# Editing a nanobody against ribosomal RNA methyltransferase H

Target, ribosomal RNA large subunit methyltransferase H from Gammaproteobacteria: MRISLISAANRMPDWVNSAVKDYQQRLGKDIQLQIVDIPLNKRGKNANITKFMEKEGQLMLRAAKSSDHLIALDVKGTRLSTEKMSAKFNDFLHQGVNIALLMGGPEGLSEQCKQACKTHWSLSDLTLPHPLARVLVTEQIYRCWSILHGHPYHK

Starting nanobody (VHH): QVQLVESGGGLVQPGGSLRLSCAASGITLKYPVMGWYRQAPGKQRELVARSLTDDIIYYADSVKGRFTISRDNDKSTVYLQMNSLKPEDTAVYYCNIHGYDPDRGESYESWGQGTQVTVSS

A model of the two together, with the target as the first chain:
Amino acid sequence: MRISLISAANRMPDWVNSAVKDYQQRLGKDIQLQIVDIPLNKRGKNANITKFMEKEGQLMLRAAKSSDHLIALDVKGTRLSTEKMSAKFNDFLHQGVNIALLMGGPEGLSEQCKQACKTHWSLSDLTLPHPLARVLVTEQIYRCWSILHGHPYHK
Amino acid sequence: QVQLVESGGGLVQPGGSLRLSCAASGITLKYPVMGWYRQAPGKQRELVARSLTDDIIYYADSVKGRFTISRDNDKSTVYLQMNSLKPEDTAVYYCNIHGYDPDRGESYESWGQGTQVTVSS
Repeated sequence: MRISLISAANRMPDWVNSAVKDYQQRLGKDIQLQIVDIPLNKRGKNANITKFMEKEGQLMLRAAKSSDHLIALDVKGTRLSTEKMSAKFNDFLHQGVNIALLMGGPEGLSEQCKQACKTHWSLSDLTLPHPLARVLVTEQIYRCWSILHGHPYHK
Repeated sequence: QVQLVESGGGLVQPGGSLRLSCAASGITLKYPVMGWYRQAPGKQRELVARSLTDDIIYYADSVKGRFTISRDNDKSTVYLQMNSLKPEDTAVYYCNIHGYDPDRGESYESWGQGTQVTVSS
């Protein structure tokens, strides 16, 4: 199963990239995590935020594959425990479904992105800066994998 | 509730053309995902074309260059223009519409009843 983490984001600090790569490399052959970054438009003094969100959102949707199950990462989404998320990943594995996780920029996902996603997940009620959210998402994917394989990490 | 009405199927000779239409009612979403699927006897349902947005469109390799999906958002209608039809295109064609209401936290997915397309000499 391929999981694409598609983010509207600027370049991440080295510690974020190292952490993400570490979890990405620990995943077994049955789950391949790909990181896809969509550059943010510069938010100048008179920037039209809605227009930038829409433009960034269109690029995010273009980065997804036609067969991907689109999941919005949204604080208003369905709250899932790690165990329930792992069960959902297991279902996708058995169905032969690939996944695109969409993570918005500073203002969140565009309306078009949110409406295009069949599934909406909330991974935390906390407000997190984008670098930490990226690490959290990647860590949770690996933790879900560890649950599916009985690996002691999930403890 | 979203309801779908398909039309435009029928019998056509190889090389012919058909235009399928799917009119949706009860859609309150600005950006529904619209698509066409088909199922031949004894086969699994397969994607034919999907309009993720007005500009982001996917086609199955078997129909690329021959079929064109389009949409009229004002009429909540999706179309499939099928040109250069082959006997292998014979199937029941299904309209699919999907959306998410962020205010209600609910997904909506609806399927049409299907329209038969038959390509035979």

The site on the target comprised helical residues Q58, L61, R62, E111, Q112, K114, Q115 and A116, strand residues L70 and H120, and loop residues S66, K76, C117 and K118. Numbering is sequential along each chain and follows no antibody scheme. All structures and binding effects here were computed, not measured.

## 1. I56F

I56F, in CDR2, gave a poorer predicted binder than the start. I56 had nestled against target Q58, L61 and R62, whereas the mutant could not be placed reliably. A rigid aromatic ring may have been too bulky for this helix surface.

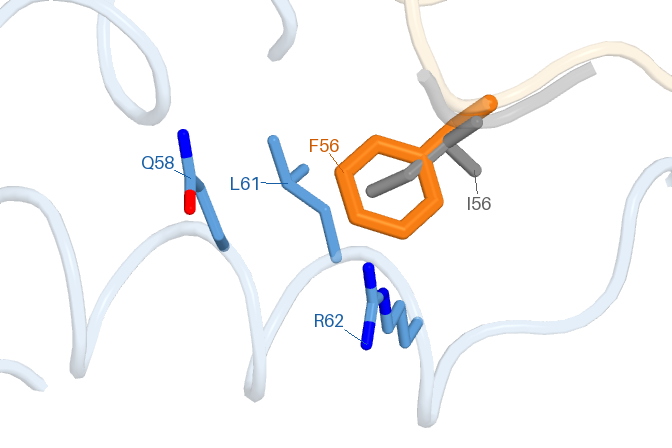
I56F beside target Q58, L61 and R62, with the old side chain gray, the new one orange and target residues blue. The close-ups each come from a single predicted structure, whose polar contacts are dashed; only those that persist from model to model count as bonds in the text.

## 2. D55G

The CDR2 edit D55G was predicted to be deleterious. D55 had only grazed target R62, yet the mutant had no dependable binding pose. That contact hardly explained the loss, though glycine may have loosened the loop.

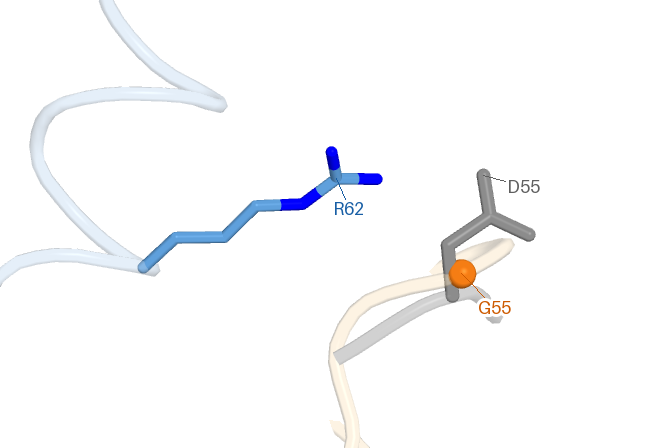
D55G near target R62.

## 3. Y58H

Y58H, in CDR2, brought a predicted gain and became the running best. Y58 had hydrogen-bonded to the backbone of target L61 and A64 and leaned on K65 and S66. H58 instead rested against S66 and bonded to its backbone, while binder R50 added bonds to the backbone of target K65 and D68. The smaller polar ring may have let CDR2 settle against this loop.

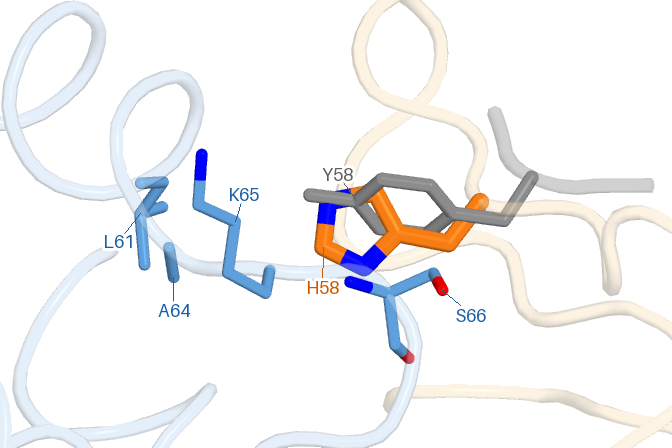
Y58H with target L61, A64, K65 and S66.

## 4. T53N

T53N, in CDR2, was predicted to be neutral and was not kept. T53 had sat against target Q112, and N53 hydrogen-bonded to target Q58 and Q112. The new bonds perhaps only repaid the cost of stripping water from these amides.

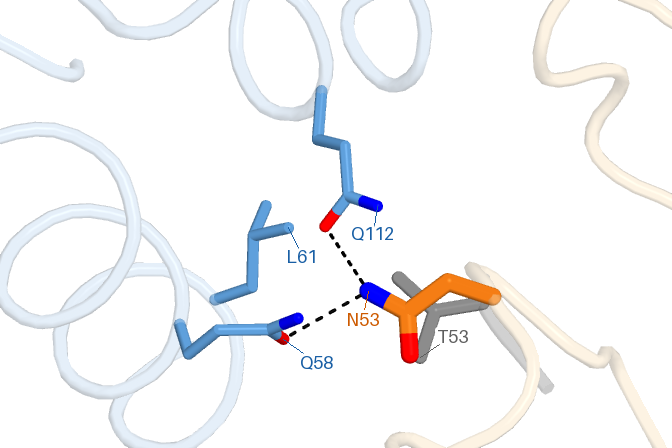
T53N with target Q58, L61 and Q112.

## 5. R50N and Y59H

The mutant combining R50N and Y59H in CDR2 was predicted to bind more weakly than the running best. R50 had hydrogen-bonded to the backbone of target K65, S66 and D68, but N50 made no lasting contact. Position 59 went from brushing target S66 to bonding with it through the binder backbone, and binder Y100 gained contact with target Q115. Losing arginine's reach was a plausible cause, although neither edit was tested alone.

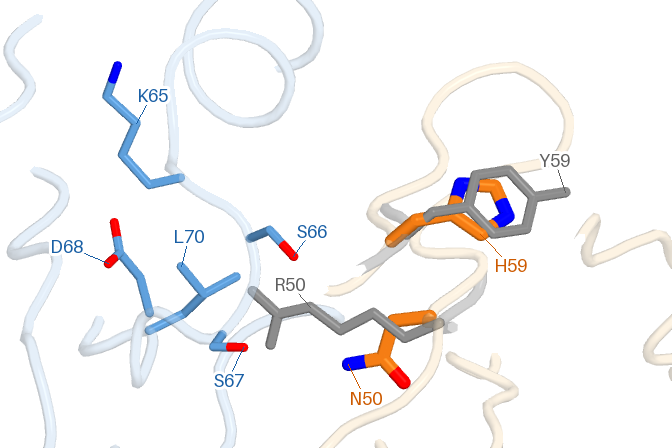
R50N and Y59H with target K65, S66, S67, D68 and L70.

## 6. L52A

L52A, in CDR2, caused a large predicted loss. L52 had lain against target L70, and the mutant's placement became uncertain. Alanine was probably too short to cover this hydrophobic patch.

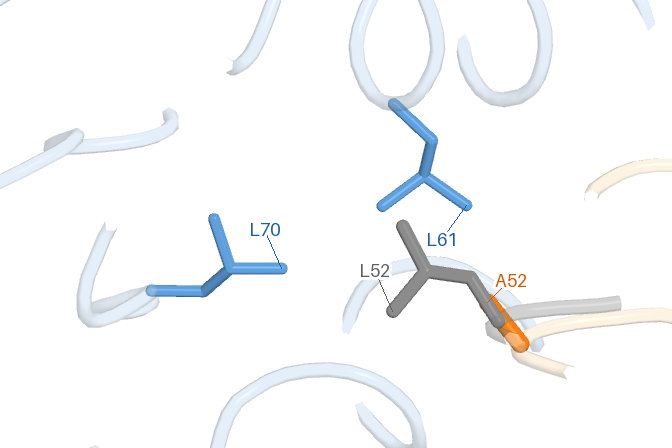
L52A with target L61 and L70.

## 7. P102N

In CDR3, P102N left predicted binding about the same and was set aside. P102 had skimmed target E111 and Q115, while N102 rested on target K114. The exchange suggested that these contacts contributed little.

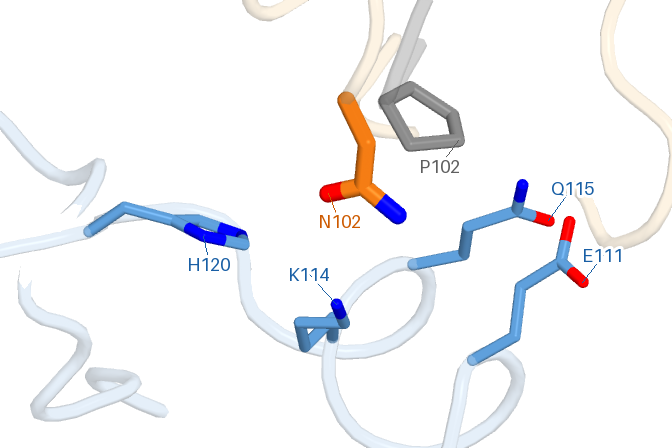
P102N with target E111, K114, Q115 and H120.

## 8. Y31S

Y31S, in CDR1, was predicted to be neutral, so the running best stood. Y31 had pressed against target Q115 and hydrogen-bonded to it through the binder backbone, whereas S31 scarcely reached it. The aromatic ring appeared dispensable.

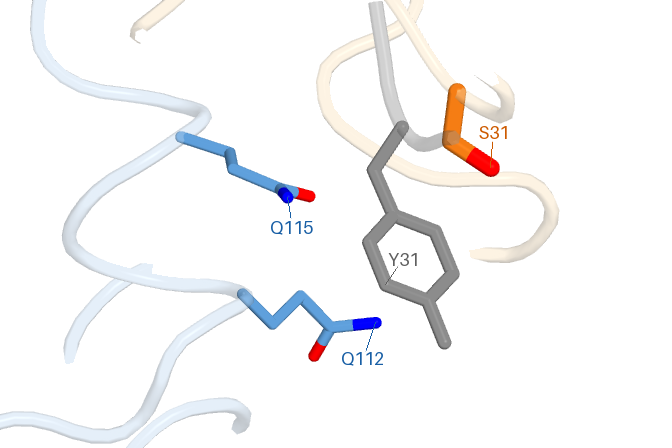
Y31S with target Q112 and Q115.

## 9. E109N

The predicted effect of E109N, in CDR3, was negative. E109 had lain against target K118 in a salt bridge, and the uncharged N109 held no persistent contact. Binder R50 also lost its bond to target S66. New contacts from binder L47, H58 and Y59 to target S67, A64 and S66, respectively, did not compensate, suggesting that the charge pair mattered.

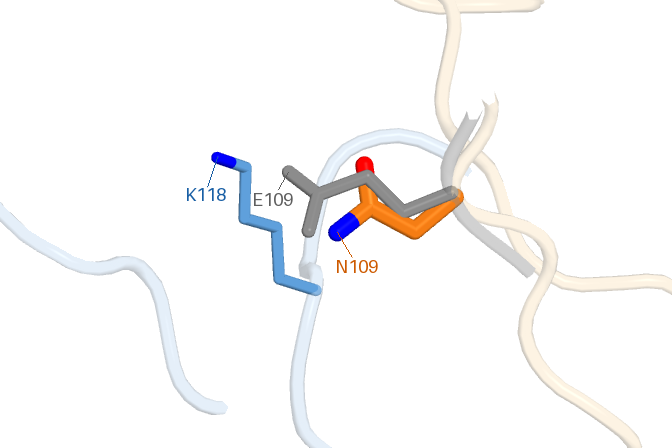
E109N with target K118.

## 10. Y31G

Y31G, in CDR1, produced a better predicted binder and was carried forward with Y58H. Like serine, glycine gave up tyrosine's packing and backbone bond with target Q115. Binder Y59 gained a backbone bond to target S66, while binder R50 and S107 lost bonds to target K65 and K118, respectively. These contacts did not explain the gain. Since serine had been neutral, glycine's backbone freedom may have mattered more than removal of the ring.

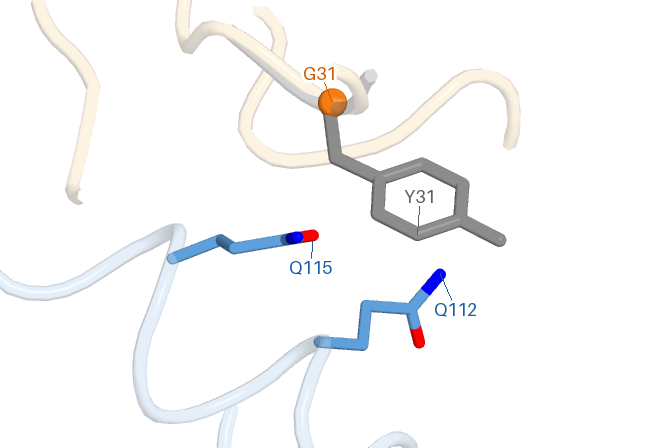
Y31G with target Q112 and Q115.

## 11. S107T

The CDR3 edit S107T was predicted to be beneficial and joined the running best. S107 had only brushed target K118, whereas T107 sat against target H120. Binder Y37 gained a hydrogen bond to target K118, and binder R50 and H98 gained packing with target L70 and A116, respectively. Threonine's extra methyl group may have offered the histidine ring a better surface.

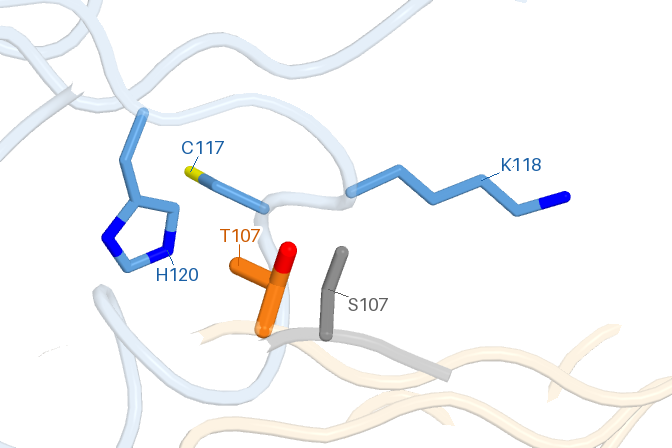
S107T with target C117, K118 and H120.

## 12. H58E and H98D

Together, H58E in CDR2 and H98D in CDR3 made a far poorer predicted binder. H58 had engaged target S66, and H98 had bonded to the backbone of target Q115 while resting on A116 and K118. No trustworthy pose emerged for the mutant. Carboxylates cannot donate hydrogen bonds to backbone carbonyls and are costly to bury, which could explain the loss, but the share of each edit remained unknown.

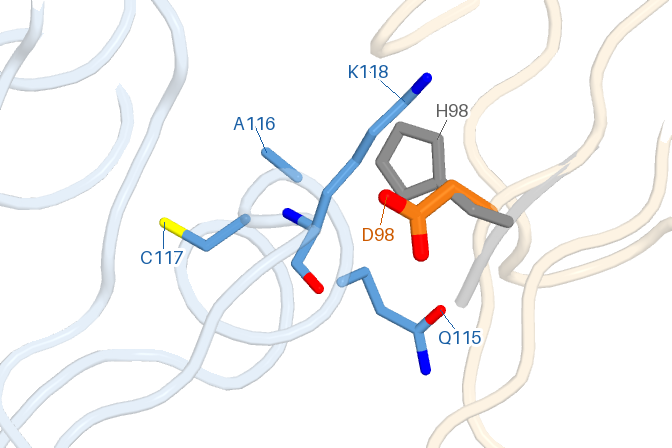
H98D with target Q115, A116, C117 and K118, the mutant overlaid on the earlier design's pose.

## 13. L29S and P102S

With L29S in CDR1 and P102S in CDR3, the mutant was predicted to bind more tightly, and both edits were kept. L29 had made no stable contact, but S29 hydrogen-bonded to target Q115. S102 lost proline's glancing contact with target E111. Binder D55 gained a backbone bond to target R62, while binder Y37 released target K118 and binder R50 released target D68 and L70. Pairing a hydroxyl with the glutamine may have helped, though neither edit was isolated.

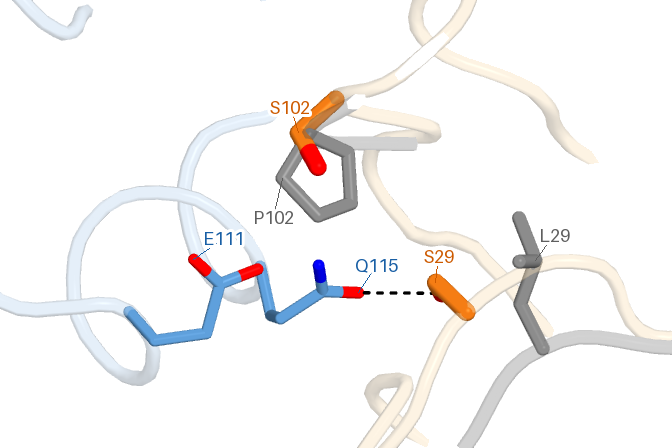
L29S and P102S with target E111 and Q115.

## 14. Y100S

Y100S, in CDR3, was predicted to be strongly deleterious. Y100 had spanned target K114, Q115 and H120, its backbone bonding to Q115. With serine, the binder could not be positioned with confidence, probably because so small a side chain could not replace the ring's broad packing surface.

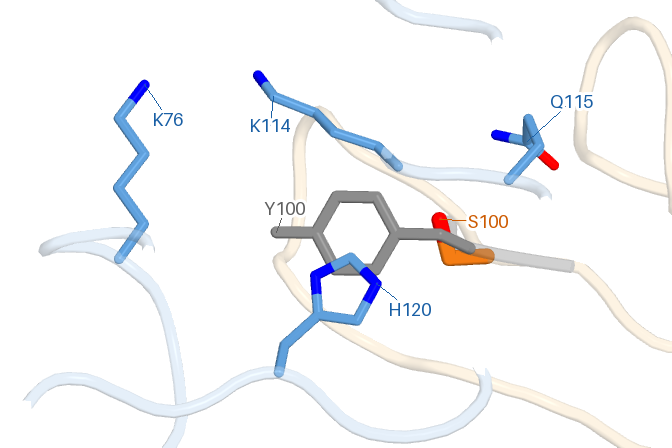
Y100S with target K76, K114, Q115 and H120, the mutant overlaid on the earlier design's pose.

## 15. G99S

G99S, in CDR3, gave a predicted loss against the running best. Both residues merely skirted target Q115, but binder S29 lost its bond to Q115 and binder H98 its packing with target A116. Binder R50 regained target D68, and binder L52 regained target L61 and L70. The added side chain may have shifted the binder away from the helix bearing Q115.

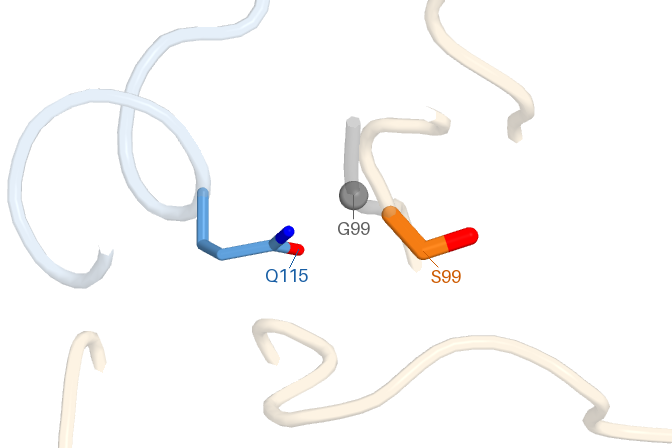
G99S with target Q115.

## The final design and what the predictions favored

The overall best was mutant 13, a far better predicted binder than the start, with a confidently modelled interface. It carried L29S, Y31G, Y58H, P102S and S107T.

Final sequence: QVQLVESGGGLVQPGGSLRLSCAASGITSKGPVMGWYRQAPGKQRELVARSLTDDIIHYADSVKGRFTISRDNDKSTVYLQMNSLKPEDTAVYYCNIHGYDSDRGETYESWGQGTQVTVSS

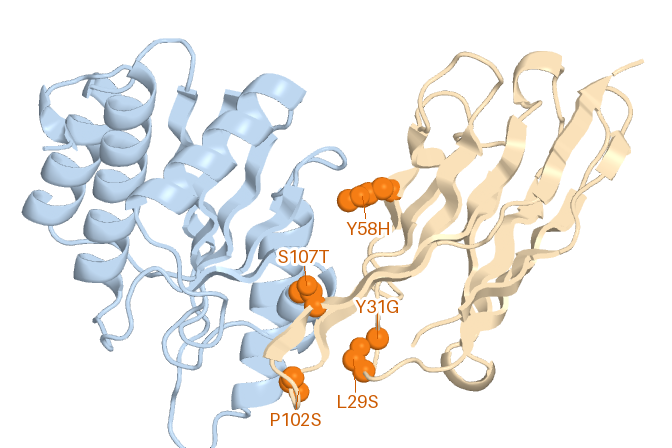
The whole final complex, with the target pale blue, the binder pale orange and side chains that differ from the start as orange spheres.

In CDR2, the predictions favored aliphatic side chains of the right size: I56 against target Q58, L61 and R62, and L52, which met target L61 and L70 at the start and A116 at the end. Binder V33 and T53 added packing with target A116 and Q112, respectively. The target loop around S66 appeared to suit a long hydrogen-bond donor, R50, and a compact polar ring, H58.

In CDR3, they favored the aromatic Y100 across target K114, Q115 and H120, with H98 against A116 and K118, the branched T107 against H120, and the acidic E109 opposite K118. In CDR1, small residues were preferred near target Q115, namely G31 and S29, the latter tested only alongside S102.

The predictions argued against shrinking binder L52 or Y100, putting phenylalanine at 56, neutralizing E109, introducing glycine at 55 or replacing it with serine at 99. They also disfavored R50N combined with Y59H, and acidic residues placed together at 58 and 98.